The target was a type II toxin-antitoxin system VapC family toxin from Gammaproteobacteria.

Target sequence: MTKVFLLDTHTFLWMVSDDVRLKAAEKHIMNAEQLYLSMASWWEIAIKINIGKSSYDYAELLTIAKKMHLDFLPITPQHGQTLLTLPFIHRDPFDRMLVAQAISEQIPLLTHDQTLTSYSSFVILF

Starting binder sequence: EEEEEAESSELSSAQRRRIKLTKLLRRAFLELLKELIKRLRERRKKKKNSNNPNNFSSSSDEEEFAEFGKEFDKREEKIKELFAKAA

The predicted pose of the binder on its target:
């Protein structure tokens, strides 16, 4: 069947930095037929660059996302409705939107963050 | 005129071919990106050992990323050529 994944923000950045933690996700990434990066993740990255919390070059990140053939997943009102149903397991609004998008779109979210697995079976831990 | 049995198929032959090419390009890009990151890490390690307070290597990093982009474009073209011949 078709393998489709939504990447969380850290997983994308680990591809960019070749972090050793990516190794556990590489099989999923290499065999995926479609990979999404959420506009929530992109917004988070842009904010961190703007406020000096990240040293990444915005244009270089965009080039990498395009060359990895990532599709940007826009945020919709339906995703907002789903967000309202999530328990407050933690407070990161970007991660909560990613979970909401995964549930709403029925696309597995790849993450190394074990705390997100409590939200939904759509959260896939690597 | 398309009958309903074709709609129950997972993917068309053309879609499977496109997905296969996408996987090849993604793998090739990731491999070259890992090589770039390795080179950048080695350069940063040398700077740390030299205690250089000026990080002018940022312009050198930009040049190296531009060279990486050119290198990948060549490899992308080659992969597409070989993929087309294998069809």

All structures and outcomes were computed rather than measured, and real binding may differ.

## Variant 1: positions 29, 30 and 73

The binder's substitutions were F to W at position 29, L to M at 30 and D to N at 73. F29 had contacted target I64, K67 and M68, L30 had touched target M30, and D73 had formed a salt bridge with target K67. The swaps were predicted to leave a much weaker binder than the parent, the best design so far, and were dropped.

W29 kept the same partners and the new methionine also reached target M15 and I29, while N73 made only a hydrogen bond to K67. The lost charge pairing or the bulkier ring may have been costly, but neither was tested alone.

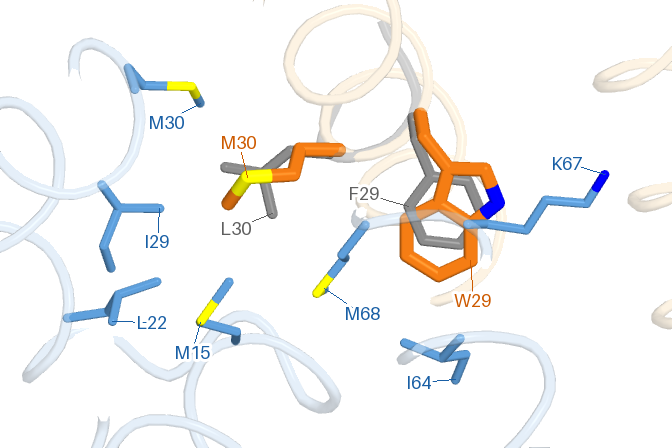
Positions 29 (F to W) and 30 (L to M) with target M15, I29, M30, I64, K67 and M68, with old side chains gray, new ones orange and target residues blue. In every panel, a dashed line is a polar contact in that particular model; the text follows the consensus of the predictions, so the two can differ.

## Variant 2: positions 10, 29 and 41

This variant combined E to V at position 10, F to E at 29 and R to Y at 41. E10 had no steady contact, F29 lay against target I64, K67 and M68, and R41 hydrogen-bonded to the target backbone at S17 and D18. As modeled, the set severely impaired binding and was discarded.

No reliable complex emerged. A carboxylate on a largely nonpolar patch and the removal of arginine's hydrogen bonds were both plausible causes.

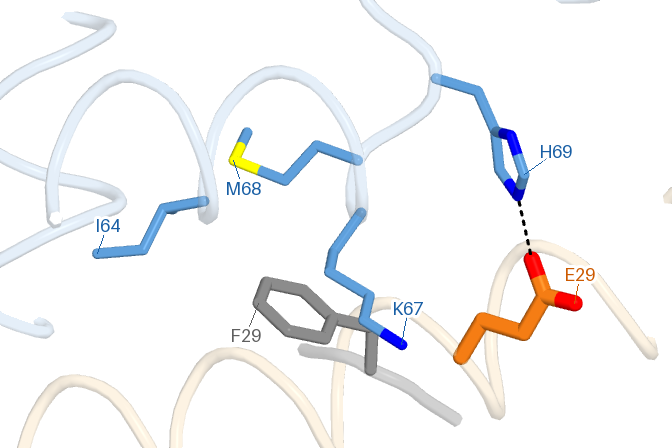
F to E at position 29, with target I64, K67, M68 and H69.

## Variant 3: position 25

The substitution was L to F at position 25, where the leucine rested against target H69. It was expected to make binding much weaker, and L25 stayed.

F25 still touched H69, so the contacts did not explain the loss. The rigid ring may have fitted less well.

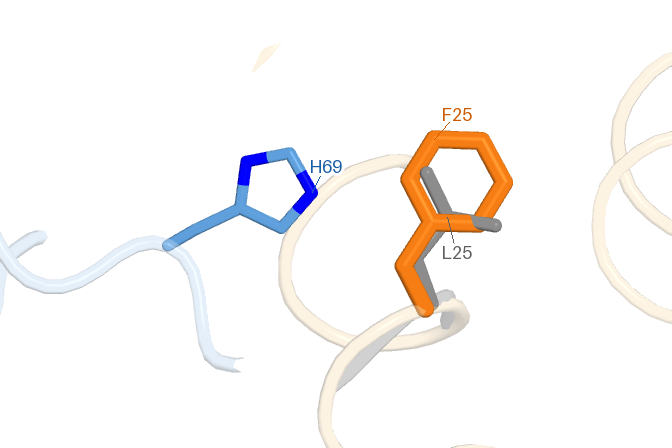
L to F at position 25, with target H69.

## Variant 4: position 34

K to E at position 34 replaced a lysine that touched target D18 and formed a salt bridge with target E26. The substitution badly undermined the predicted interaction and was rejected.

The binder could not be placed with confidence. Reversing the charge beside these acidic residues probably turned attraction into repulsion.

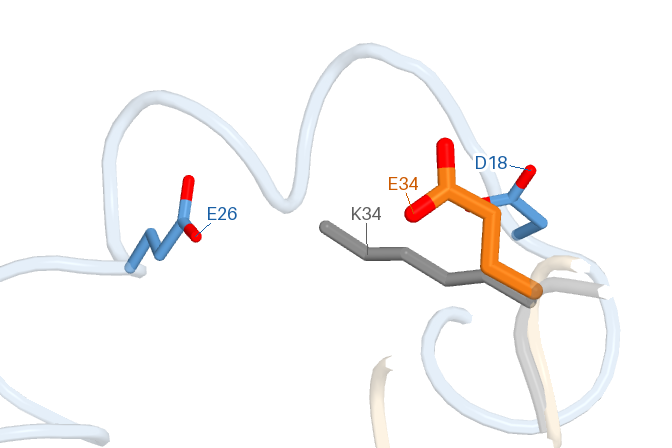
K to E at position 34, with target D18 and E26.

## Variant 5: position 26

R to Q at position 26 altered a residue that hydrogen-bonded to the target backbone at A32 and M68 and lay against L35 and M68. The variant was predicted to bind far less strongly than the parent, so R26 was retained.

Its binding position was uncertain. Glutamine, shorter and neutral, probably could not span the backbone sites that arginine reached.

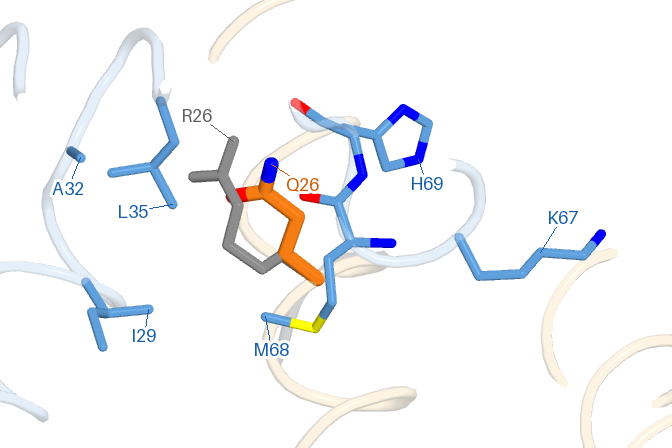
R to Q at position 26, laid onto the parent's pose, with target I29, A32, L35, K67, M68 and H69.

## Variant 6: position 23

The substitution was K to Y at position 23. The lysine had touched target N31 and E33 and hydrogen-bonded to the N31 backbone. Predicted binding suffered greatly, and the parent stood.

Y23 gave up those contacts for target M30. This polar edge apparently suited a flexible, positive side chain better than an aromatic one.

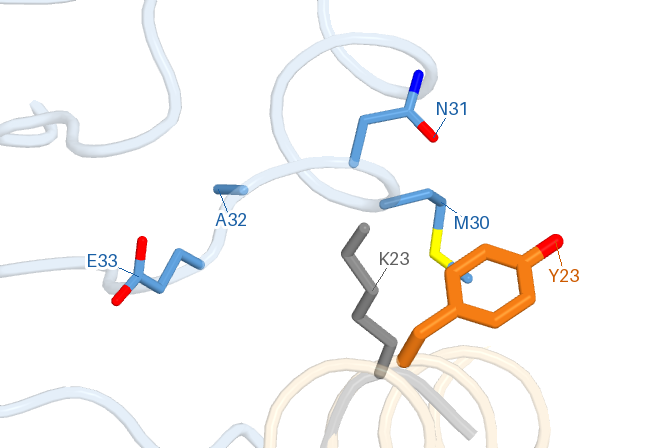
K to Y at position 23, with target M30, N31, A32 and E33.

## Variant 7: position 65

F to Y at position 65 added a hydroxyl to a ring that lay against target E60, T63 and I64. The swap was predicted to give a weaker binder and was not kept.

Y65 touched only E60. Accommodating the hydroxyl may have shifted the ring away from T63 and I64.

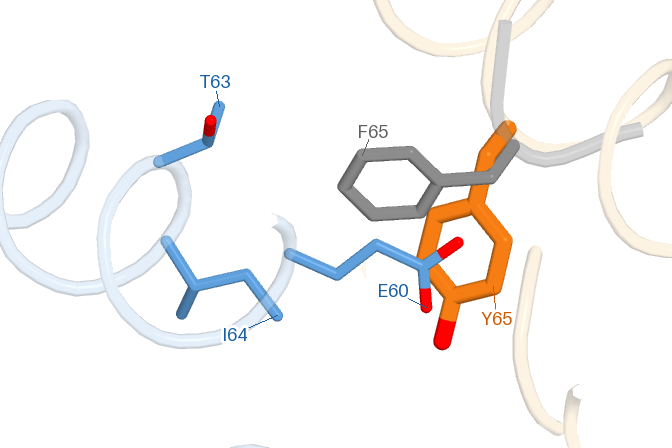
F to Y at position 65, with target E60, T63 and I64.

## Variant 8: positions 26, 29 and 37

The substitutions were R to L at position 26, F to W at 29 and I to N at 37. R26 had bonded to the target backbone at A32 and M68, F29 had covered target I64, K67 and M68, and I37 had touched target S17 and D18. In the model, the combination strongly impaired binding, and it was dropped.

No dependable arrangement was found. Leucine cannot make arginine's side-chain hydrogen bonds, so the result agreed with variant 5, although the other substitutions may have contributed.

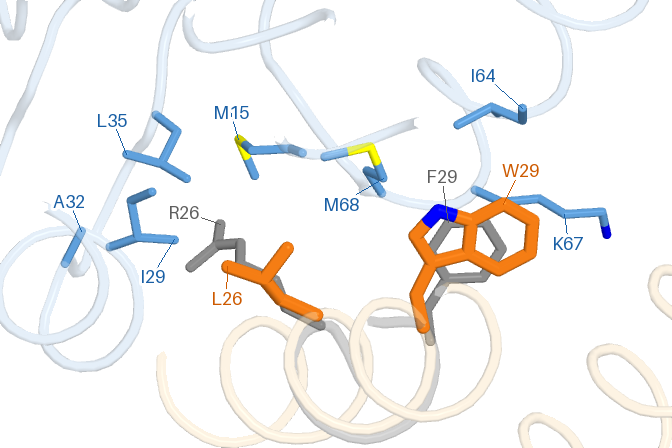
Positions 26 (R to L) and 29 (F to W), with target M15, I29, A32, L35, I64, K67 and M68.

## Variant 9: position 62

E to S at position 62 replaced a glutamate lying near target D57, which is also negative. Binding was expected to be stronger, and this variant became the parent.

S62 only grazed target E60. The gain therefore probably came from relieving charge repulsion.

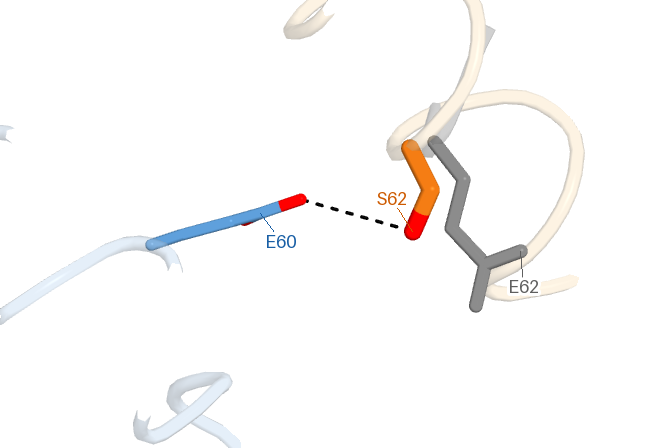
E to S at position 62, with target E60.

## Variant 10: position 30

The substitution was L to F at position 30, where the parent's leucine touched target M30 and M68. The predicted interaction was reinforced, and F30 was carried forward.

F30 kept those partners and added target M15, L22 and E26, while binder R26 gained contact with target M30. The broad ring apparently filled this methionine-rich hollow more completely than leucine had.

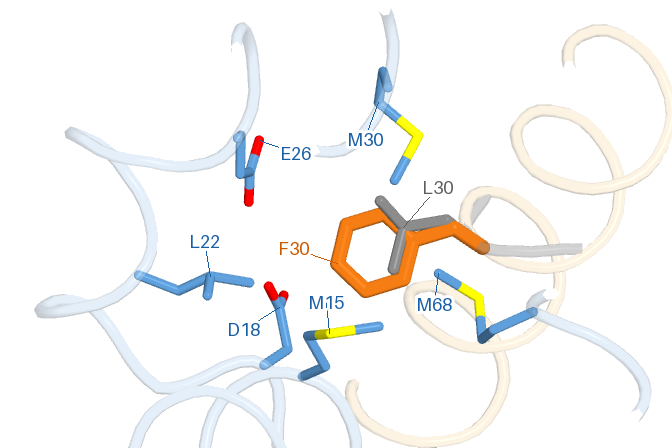
L to F at position 30, with target M15, D18, L22, E26, M30 and M68.

## Variant 11: position 22

T to V at position 22 altered a residue in contact with target H69. The variant was predicted to bind about as strongly as the parent, which was retained.

V22 also touched H69. The two side chains have similar shapes, and the hydroxyl seemed dispensable.

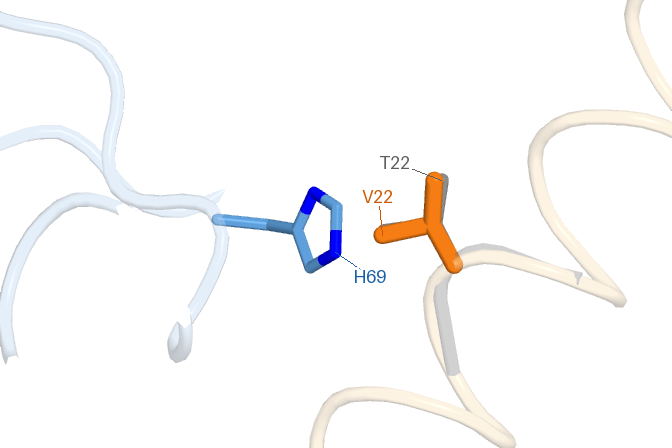
T to V at position 22, with target H69.

## Variant 12: position 7

E to K at position 7 reversed a charge in the binder's first helix, which made no steady target contact there. Predicted binding was essentially unaffected, and E7 stayed.

K7 also made no lasting contact, and was probably too distant for its charge to matter.

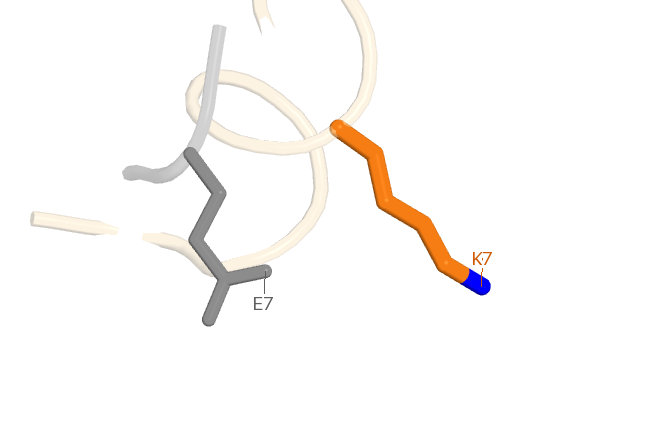
E to K at position 7, with the old binder laid onto the new pose and no target residue near enough to draw.

## Variant 13: position 24

The substitution was L to R at position 24, a second-helix residue without a steady target partner. The swap left a binder predicted to be about equally good, and it was not adopted.

R24 found no partner either, suggesting that this position faced away from the interface.

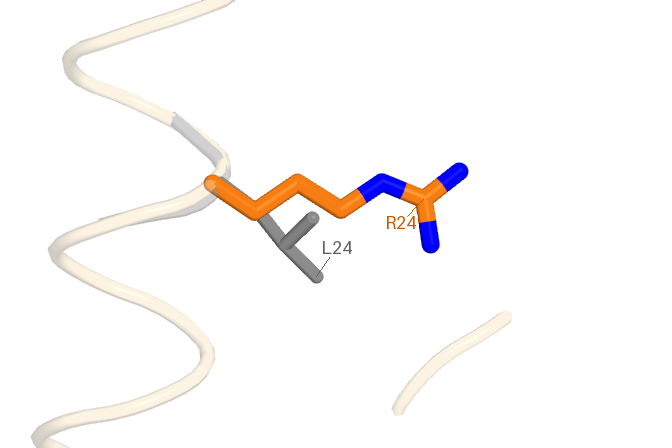
L to R at position 24, with no target residue near enough to draw.

## Variant 14: positions 28, 32 and 69

This variant combined A to S at position 28, L to H at 32 and G to I at 69. None of the old residues consistently touched the target. As modeled, the set enhanced binding, and all three substitutions entered the parent.

Binder I69 reached target T63, S28 and H32 stayed out of contact, and binder L33 lost its contact with target I64. The added nonpolar surface at 69, or replacing a helix-destabilizing glycine, may have helped, but no substitution was isolated.

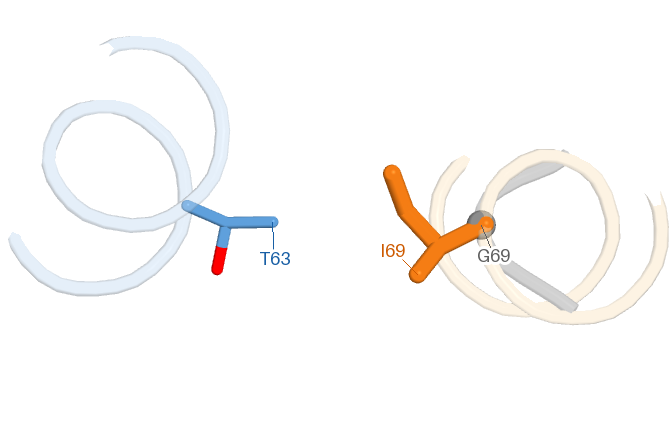
G to I at position 69, with target T63.

## Variant 15: position 60

S to K at position 60 changed a third-helix residue with no steady target contact. Binding was expected to be neither stronger nor weaker, and S60 remained.

K60 formed no lasting interaction, which probably explained why the added charge mattered little.

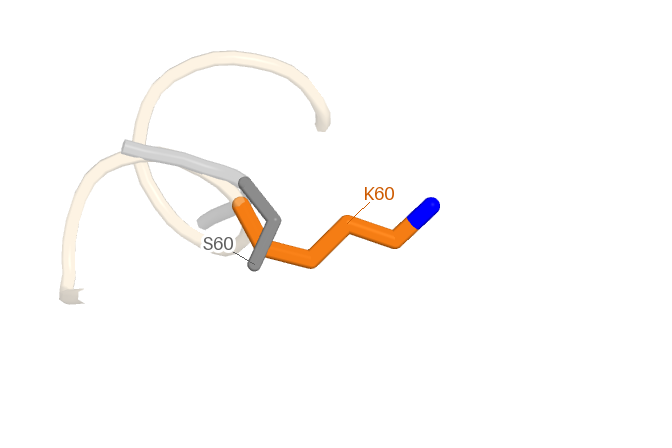
S to K at position 60, with no target residue near enough to draw.

## Variant 16: position 22

T to V at position 22, beside target H69, was repeated on the newer parent. The predicted interaction was largely undisturbed, and T22 stayed.

V22 again touched H69. A hydrogen bond from binder N55 to target S55 disappeared without evident cost.

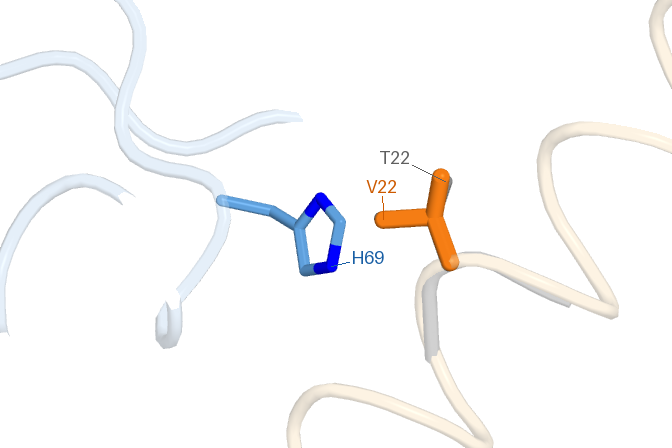
T to V at position 22, with target H69.

## Variant 17: positions 29, 41 and 55

The substitutions were F to Y at position 29, R to L at 41 and N to H at 55. F29 had contacted target I64, K67 and M68, while R41 had hydrogen-bonded to the target's S17 backbone and N55 to target S55. The variant was predicted to bind far less strongly than the parent and was discarded.

Y29 kept its partners, but L41 and H55 had none, and binder R26 lost contact with target M30. Since the N55 bond had seemed dispensable in variant 16, the lost arginine or the hydroxyl at 29 was the likelier cause.

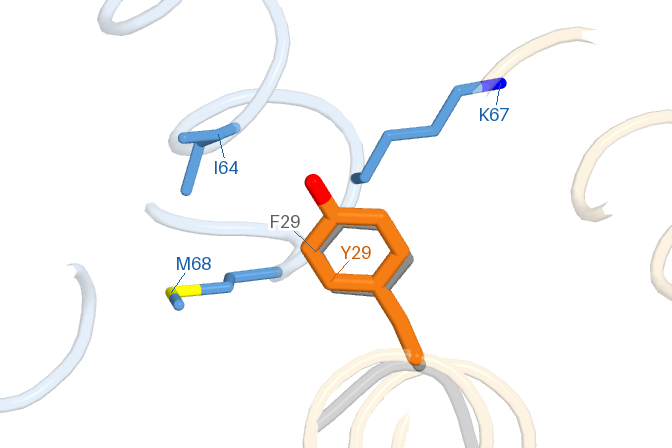
F to Y at position 29, with target I64, K67 and M68.

## Variant 18: positions 36, 37 and 73

This variant combined L to F at position 36, I to V at 37 and D to E at 73. L36 had no steady contact, I37 touched target S17 and D18, and D73 paired with target K67. Predicted binding was about the same, and the parent was kept.

F36 stayed out of contact, V37 retained only D18, and E73 preserved the salt bridge while also lying against K67. Binder L33 regained target I64, and N55 lost its hydrogen bond. These conservative changes may have been individually minor or may have offset one another.

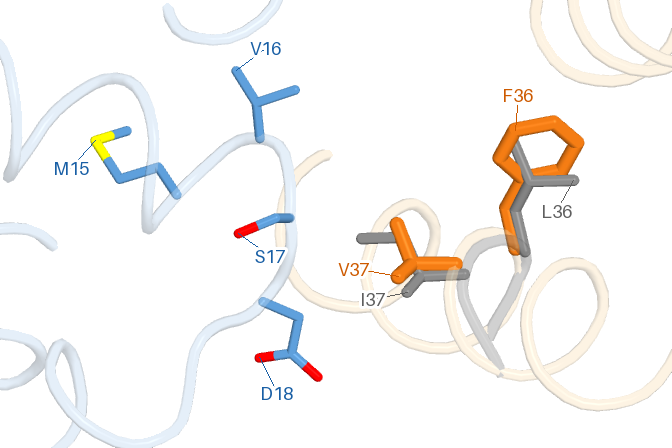
Positions 37 (I to V) and 36 (L to F), with target M15, V16, S17 and D18.

## Overall design and target preferences

The best design was variant 14, carrying E to S at position 62, L to F at 30, A to S at 28, L to H at 32 and G to I at 69. Its interface was confidently modeled, and its predicted binding was far better than the starting binder's.

Final sequence: EEEEEAESSELSSAQRRRIKLTKLLRRSFFEHLKELIKRLRERRKKKKNSNNPNNFSSSSDSEEFAEFIKEFDKREEKIKELFAKAA

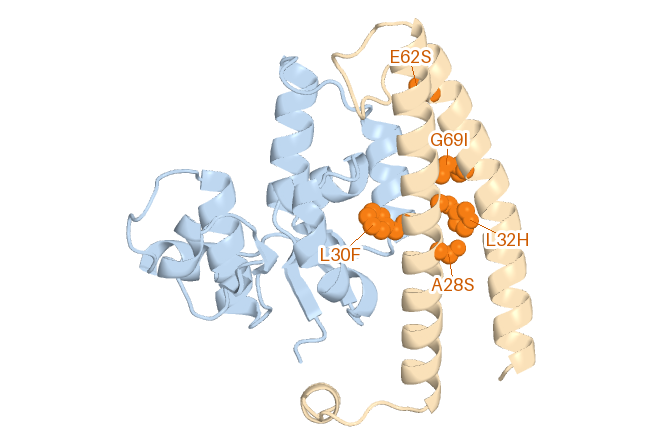
The final complex, with the target pale blue, the binder pale orange and side chains that differ from the start as orange spheres.

The predictions favored a nonpolar center, with binder F30 in the hollow around target M15, L22, M30 and M68, and binder F65 against target T63 and I64. Binder F29 and I69 extended that surface, although neither was varied alone. Near target H69, leucine was preferred to phenylalanine at binder position 25, and either threonine or valine served at 22.

Around this center, the predictions favored long, positive binder side chains: K23 by target N31, R26 at the A32 and M68 backbone, K34 by D18 and E26 and, less certainly, R41 at the S17 backbone. Acidic residues at binder positions 73 and 76 complemented target K67, while a small neutral residue suited position 62. The changes to avoid were negative charge at binder positions 34 or 62, loss of R26, tyrosine at 23 or 65, and phenylalanine at 25.